# Substitutions in a minibinder against a sigma-70 region 2 protein

The target is the RNA polymerase sigma-70 region 2 domain-containing protein from Chitinophaga tropicalis.

Target sequence: MICYFYTKQTGVLDIRHIYDEKDVLTRIAAGDEEAFSLLFNHYRNRIYTIAYKLTESAPLSEEILLDVFLKVWLKRERLSELEHFTAYLFTITRNHVFSTLKQLSLRRQAEDEVRLDEYLLQSSNTDYSLQEKYEHLNTRNITPTNS

Starting binder sequence: MSEEERELERLERIAEEQEKFIEEMKKKRFTPEEAEKYYGNPDVLKEAEEQLEFLKELIERQRRRIRRARR

A model of the two together, with the target as the first chain:
């Protein structure tokens, strides 16, 4: 344990080519953080690549990567029940990516509406229907957020 | 090619990958119990299909943006 951990920290890992996923998942289910680090390092580049294809953002891709692996850790006791860990991992990654895409889509739509409103207010002082639309959007956004 | 057209191409590639994923799941013909054991989610096909529908909506919005910008 200590020698294995020390070798990993220094970047010299004599057993790096021996990755037994079933053993790693069993150890993770028992709370072994070293085994979790092995799992993370094994998959991190693939998960990051999936996230980056969609978001084209390094900060968002890092966030998705960490959130995915937090979910894995929180559900660790059930990982050994899975028939195909890679399928599970990519499924939760895809779900998180699509959640992020939904958030980005809503922000893009709101920004487009603000830019149009700003343009129309600057070049014209009276279109009552545009002011009504703007006030309606603000009313929609008054949902309490403090709970 | 414009930034908006690059975005459309990216969304279209993502949709194509999602369609392939859905087809692969359909070939397996999993019961919900089998899907739970394999993917960790009994509703994985349904959710994947909903995600594809949402992605098609984004593609259509992006196409409308490109058409508006050309006026």
């Amino acid at each position: 344990m200590i020698c294995y951990f020390y070798t990993k920290q220094t970047g010299v890992l004599d057993i790096r080519h021996i990755y037994d996923e079933k053993d790693v998942l069993t150890r993770i289910a028992a709370g072994d953080e070293e085994a979790f680090s092995l799992l993370f390092n094994h998959y991190r580049n693939r998960i990051y690549t999936i996230a980056y294809k969609l978001t084209e953002s390094a900060p968002l891709s890092e966030e998705i990567l960490l959130d995915v692996f937090l979910k894995v850790w929180l559900k660790r006791e059930r990982l050994s029940e899975l028939e195909h860990f890679t399928a599970y991992l990519f499924t939760i990654t895809r779900n998180h990516v699509f959640s992020t895409l939904k958030q980005l889509s809503l922000r893009r739509q709101a920004e487009d509406e603000v830019r149009l409103d700003e343009y129309l207010l600057q070049s014209s002082n009276t279109d009552y229907s545009l002011q009504e639309k703007y006030e309606h959007l603000n009313t929609r956004n008054i949902t309490p957020t403090n709970s | 090619m414009s930034e908006e057209e690059r975005e459309l191409e990216r969304l279209e590639r993502i949709a194509e990958e999602q369609e392939k994923f859905i087809e692969e799941m359909k070939k397996k013909r999993f019961t919900p119990e089998e899907a739970e054991k394999y993917y960790g989610n009994p509703d994985v096909l349904k959710e994947a299909e909903e995600q594809l529908e949402f992605l098609k909506e984004l593609i259509e919005r992006q196409r409308r943006r490109i058409r508006r910008a050309r006026r």

All structures and binding outcomes here are computational predictions, and none has been measured.

## Design 1: Q51->H

Q51, in the binder's third helix, hydrogen bonds to target N95 and rests against target F98. With Q51->H in place, predicted binding is about the same as for the starting binder, which remains the template. Histidine contacts both residues without the hydrogen bond, so its ring may compensate through packing.

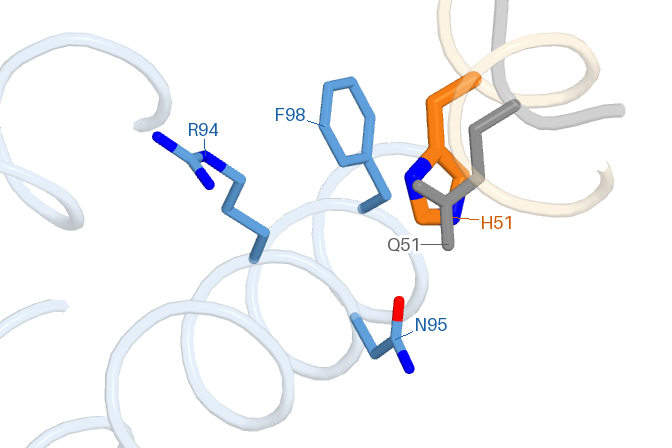
Q51->H near target R94, N95 and F98, with the old side chain gray, the new one orange and target residues blue. These views use one predicted model apiece and draw its polar contacts as dashes; the text goes by what most predictions agree on, which may be fewer bonds.

## Design 2: Y38->I and Q62->F

Binder Y38 in helix 2 lies against target H84 and A87, while Q62 in helix 3 grazes target R108. The pair is expected to weaken binding greatly. I38 keeps only H84, F62 still grazes R108, and binder E4 and R65 lose interactions with R108. Isoleucine may cover the patch less well than a ring, though neither substitution is tested alone.

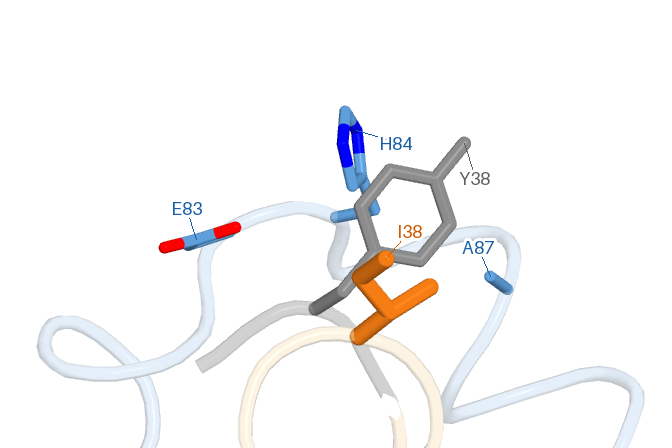
Y38->I beside target E83, H84 and A87.

## Design 3: I14->V

I14 in binder helix 1 makes a hydrophobic contact with target L54. The predicted verdict on I14->V is neutral. Valine touches target L54, F98 and L101, and binder Y39 picks up target T91. However, binder F54 loses target L101 and binder R61 loses its hydrogen bond to target S105, so the changes may cancel.

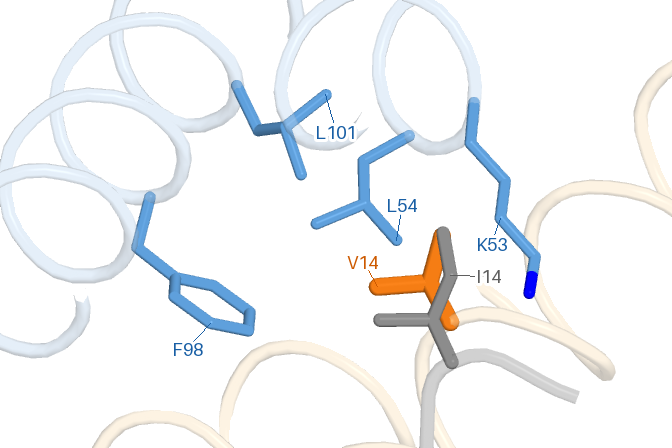
I14->V among target K53, L54, F98 and L101.

## Design 4: E3->K and N41->D

Binder E3 in helix 1 has no lasting target contact, and N41, in a loop, only brushes target N95. With both substitutions, modelled binding is stronger, and this becomes the template.

D41 hydrogen bonds to N95, binder F54 gains target F98 and S105, and K3 finds no partner. A carboxylate is a good acceptor for an amide, making D41 the likelier contributor, although its effect is not isolated.

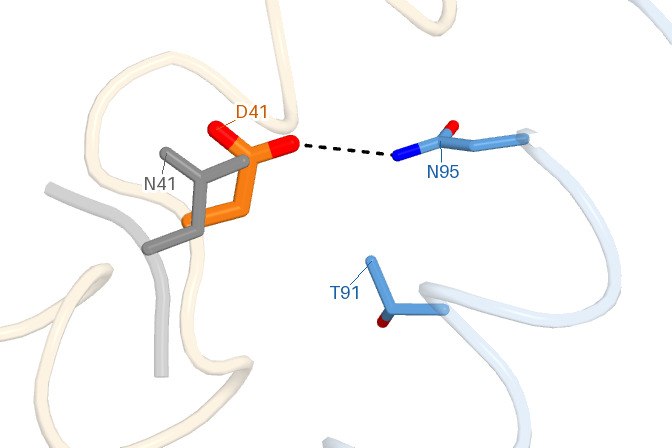
N41->D with target T91 and N95.

## Design 5: Q51->R and F54->Y

In binder helix 3, Q51 contacts target N95 and F98, while F54 nestles among target F98, L101, K102 and S105. The prediction is that these substitutions weaken binding sharply. R51 keeps both partners, but Y54 loses L101 and S105, and polar contacts rearrange elsewhere. The added hydroxyl or the longer, charged arginine may fit poorly here.

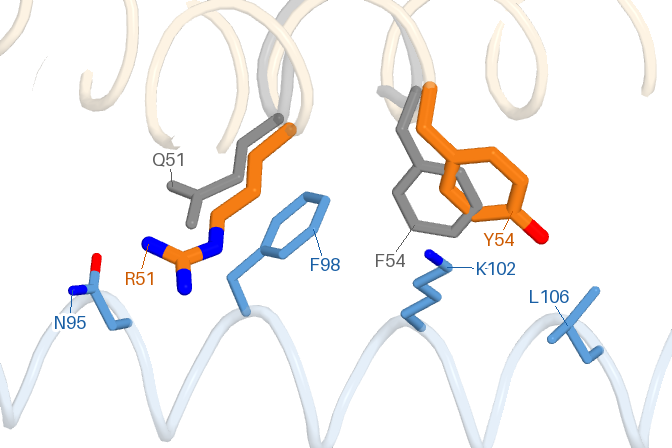
F54->Y and Q51->R near target N95, F98, K102 and L106, with the old binder overlaid on the new pose.

## Design 6: E17->Q, K37->Y and Q51->N

Binder E17 in helix 1 forms a salt bridge with target K53, K37 in helix 2 shares a backbone hydrogen bond with target E83, and Q51 bonds to target N95. The computed verdict is a loss. All three polar links disappear, leaving simple packing against target K53, E83 and F98, respectively. Any of the three could contribute.

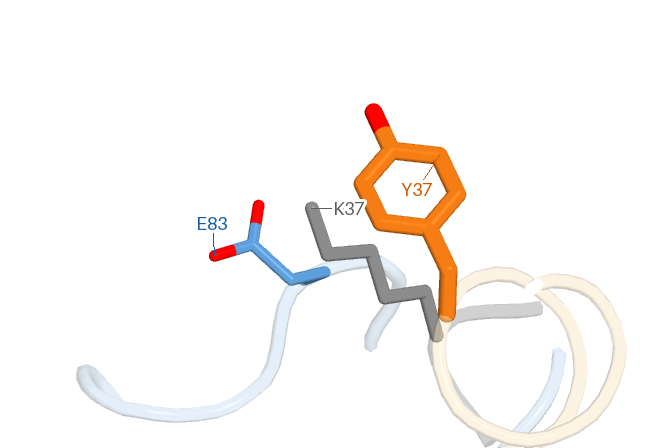
K37->Y beside target E83, with the old binder overlaid on the new pose.

## Design 7: F21->R, K28->M and R61->E

In binder helix 1, F21 skims target R94 and K28 has no steady partner, while R61 in helix 3 just reaches target S105 and Q109. With all three substituted, predicted binding is stronger, and this becomes the template.

R21 lies against R94 despite their shared positive charge, and neither M28 nor E61 holds a contact. The contacts do not explain the gain.

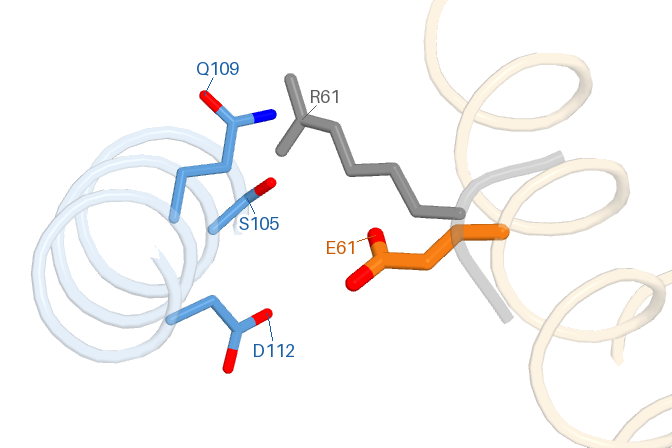
R61->E with target S105, Q109 and D112.

## Design 8: F54->L

The ring of binder F54 touches target F98, L101, K102 and S105. F54->L is expected to leave binding roughly unchanged, so the template keeps phenylalanine. Leucine retains only L101 and K102, which suggests that a smaller hydrophobic side chain can supply enough packing.

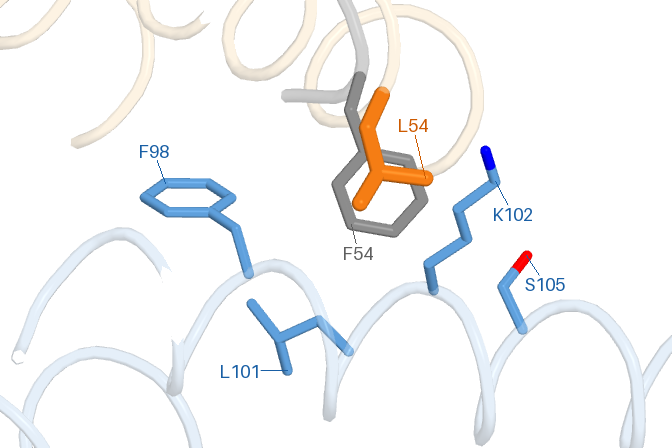
F54->L among target F98, L101, K102 and S105.

## Design 9: Q18->R

Q18 in binder helix 1 hydrogen bonds to target R94 in the template. The predicted verdict on Q18->R is a large loss. The binder cannot be placed reliably, so its new contacts are unknown. Crowding and charge repulsion near R94 are plausible causes.

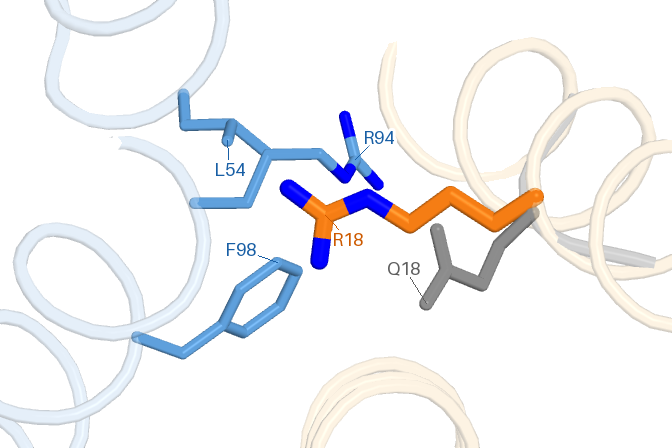
Q18->R near target L54, R94 and F98, with the variant overlaid on the template's pose.

## Design 10: R10->D, Y38->F and E47->D

Binder R10 in helix 1 pairs with target E56 and bonds to the backbone of target K53. Binder Y38 touches target H84 and A87, and E47 in helix 3 hydrogen bonds to target N95. With these substitutions, modelled binding is about the same, and the template stays.

The pose shifts: D10 forms a salt bridge with K53, F38 keeps both partners, and D47 hardly reaches N95. Binder K37 loses target E83, binder Q18 loses its bond to target R94, and binder R65 gains target H136. The Y38 hydroxyl looks dispensable, although opposing effects could be hidden.

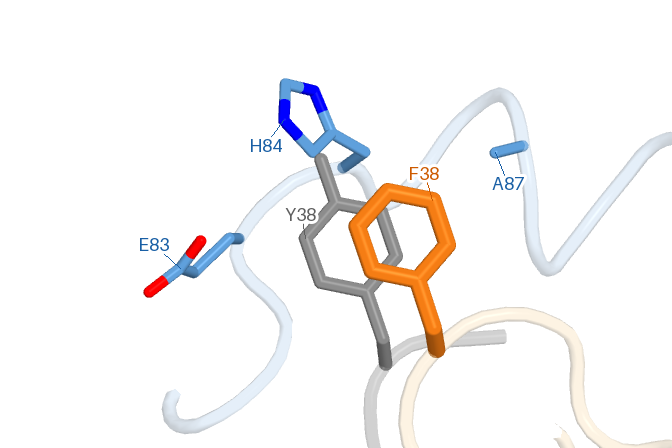
Y38->F beside target E83, H84 and A87.

## Design 11: D41->L and F54->Q

Binder D41 hydrogen bonds to target N95, and binder F54 covers the patch around target F98 and L101. The prediction is that this pair weakens binding severely. No dependable arrangement emerges. Leucine's side chain cannot hydrogen bond, and glutamine brings a polar group to a greasy patch, so either could be responsible.

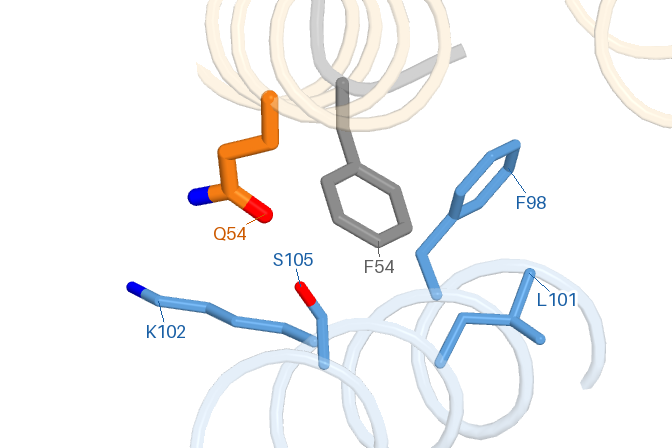
F54->Q with target F98, L101, K102 and S105.

## Design 12: Y39->R and Q51->L

Y39 in binder helix 2 rests on target A87, while binder Q51 engages target N95 and F98. The computed verdict is a heavy loss. The modelled complex is too uncertain to read contacts from. Losing the aromatic ring, the amide facing N95, or both may be the cause.

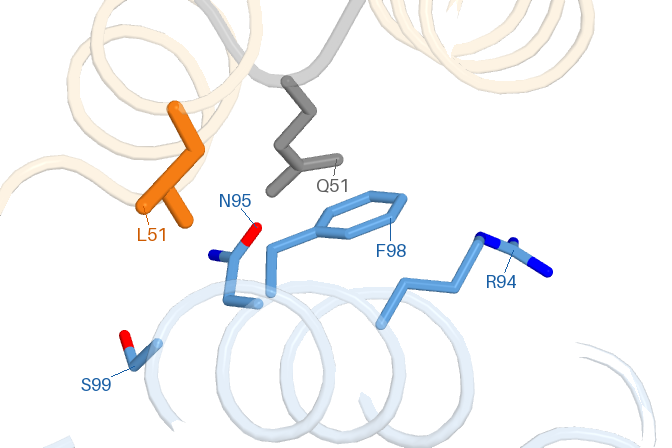
Q51->L with target R94, N95, F98 and S99.

## Design 13: Y39->A

This substitution removes the binder ring that sits against target A87. With Y39->A in place, predicted binding is far weaker than for the template. Alanine only grazes target Y88 and T91, and binder D41 loses its bond to target N95. Tyrosine probably fills space and helps position the nearby loop, doing more than its modest contact suggests.

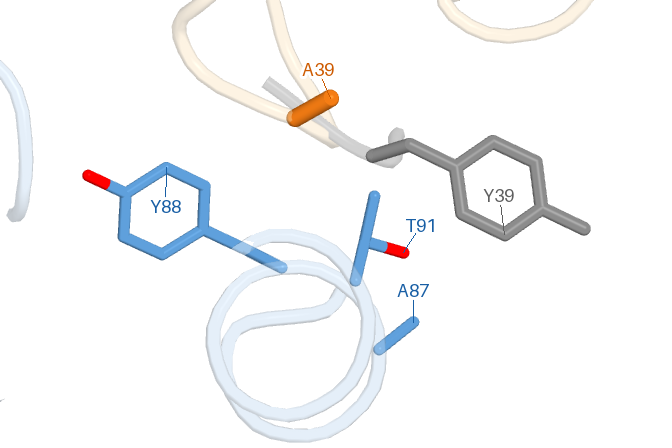
Y39->A near target A87, Y88 and T91.

## Design 14: Q51->T

Binder Q51 spans target N95 and F98. Q51->T is expected to weaken binding. Threonine keeps F98 but loses N95, and binder D41 also loses its bond to N95. Since histidine touches both and is tolerated in design 1, reach may matter more than glutamine's particular hydrogen bond.

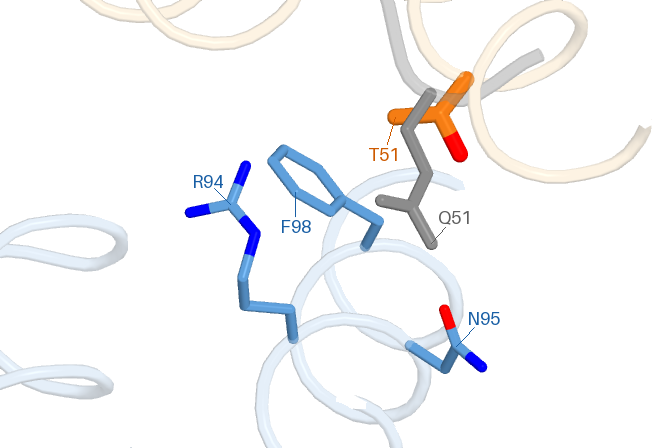
Q51->T beside target R94, N95 and F98.

## Design 15: E47->D

Binder E47 hydrogen bonds to target N95, and aspartate keeps its charge on a shorter side chain. The predicted verdict is a gain, making this the template.

D47 scarcely contacts N95, and binder Q18 loses its bond to target R94, so the contacts offer no clear explanation. Neither bond appears essential. The same substitution is part of the neutral design 10, where its companions may mask the benefit.

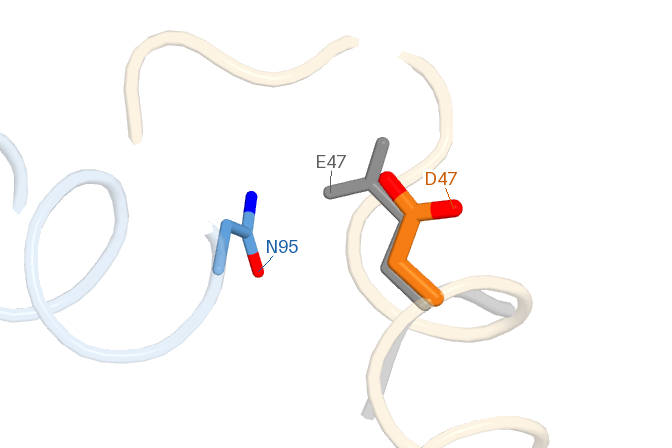
E47->D near target N95.

## Design 16: R6->K and K27->R

Neither R6 nor K27, both in binder helix 1, holds a target contact. With both substituted, computed binding is about the same, and the template stays. The new residues also lack steady partners and preserve the charge, which probably explains the result.

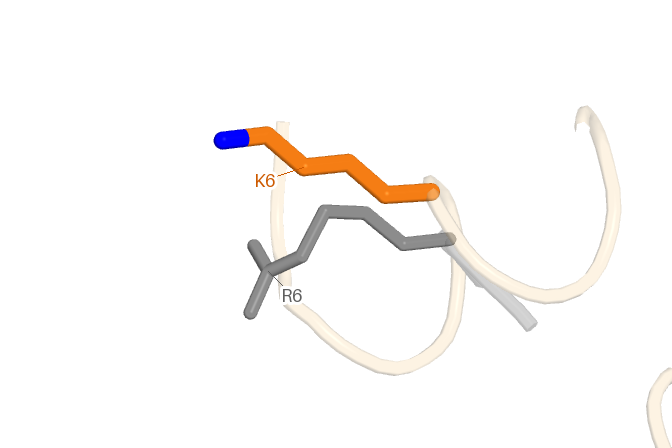
R6->K, with no target residue close enough to draw.

## The final design and what the target wants

The best is design 15, which carries E3->K, F21->R, K28->M, N41->D, E47->D and R61->E. It has a confidently modelled interface and is predicted to bind far better than the start.

Final binder sequence: MSKEERELERLERIAEEQEKRIEEMKKMRFTPEEAEKYYGDPDVLKDAEEQLEFLKELIEEQRRRIRRARR

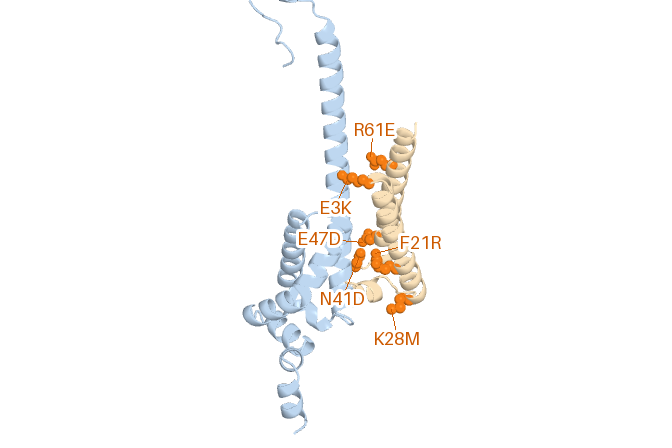
The final complex, with the target pale blue, the binder pale orange and side chains that differ from the start as orange spheres.

The predictions favor hydrophobic packing along the target helix from A87 to S105, with polar partners for target N95. On the binder, that means aromatic rings at 38 and especially 39, phenylalanine or leucine at 54, and L55 against target F98. Around N95, they favor aspartate at binder positions 41 and 47, and glutamine or histidine at 51. Binder helix 1 adds isoleucine or valine at 14 against target L54, plus salt bridges from R10 and E17 to target E56 and K53.

Single substitutions argue against arginine at binder position 18, alanine at 39 and threonine at 51. Isoleucine at 38, leucine at 41 and polar groups at 54 also look unfavorable, although that evidence comes only from combined substitutions.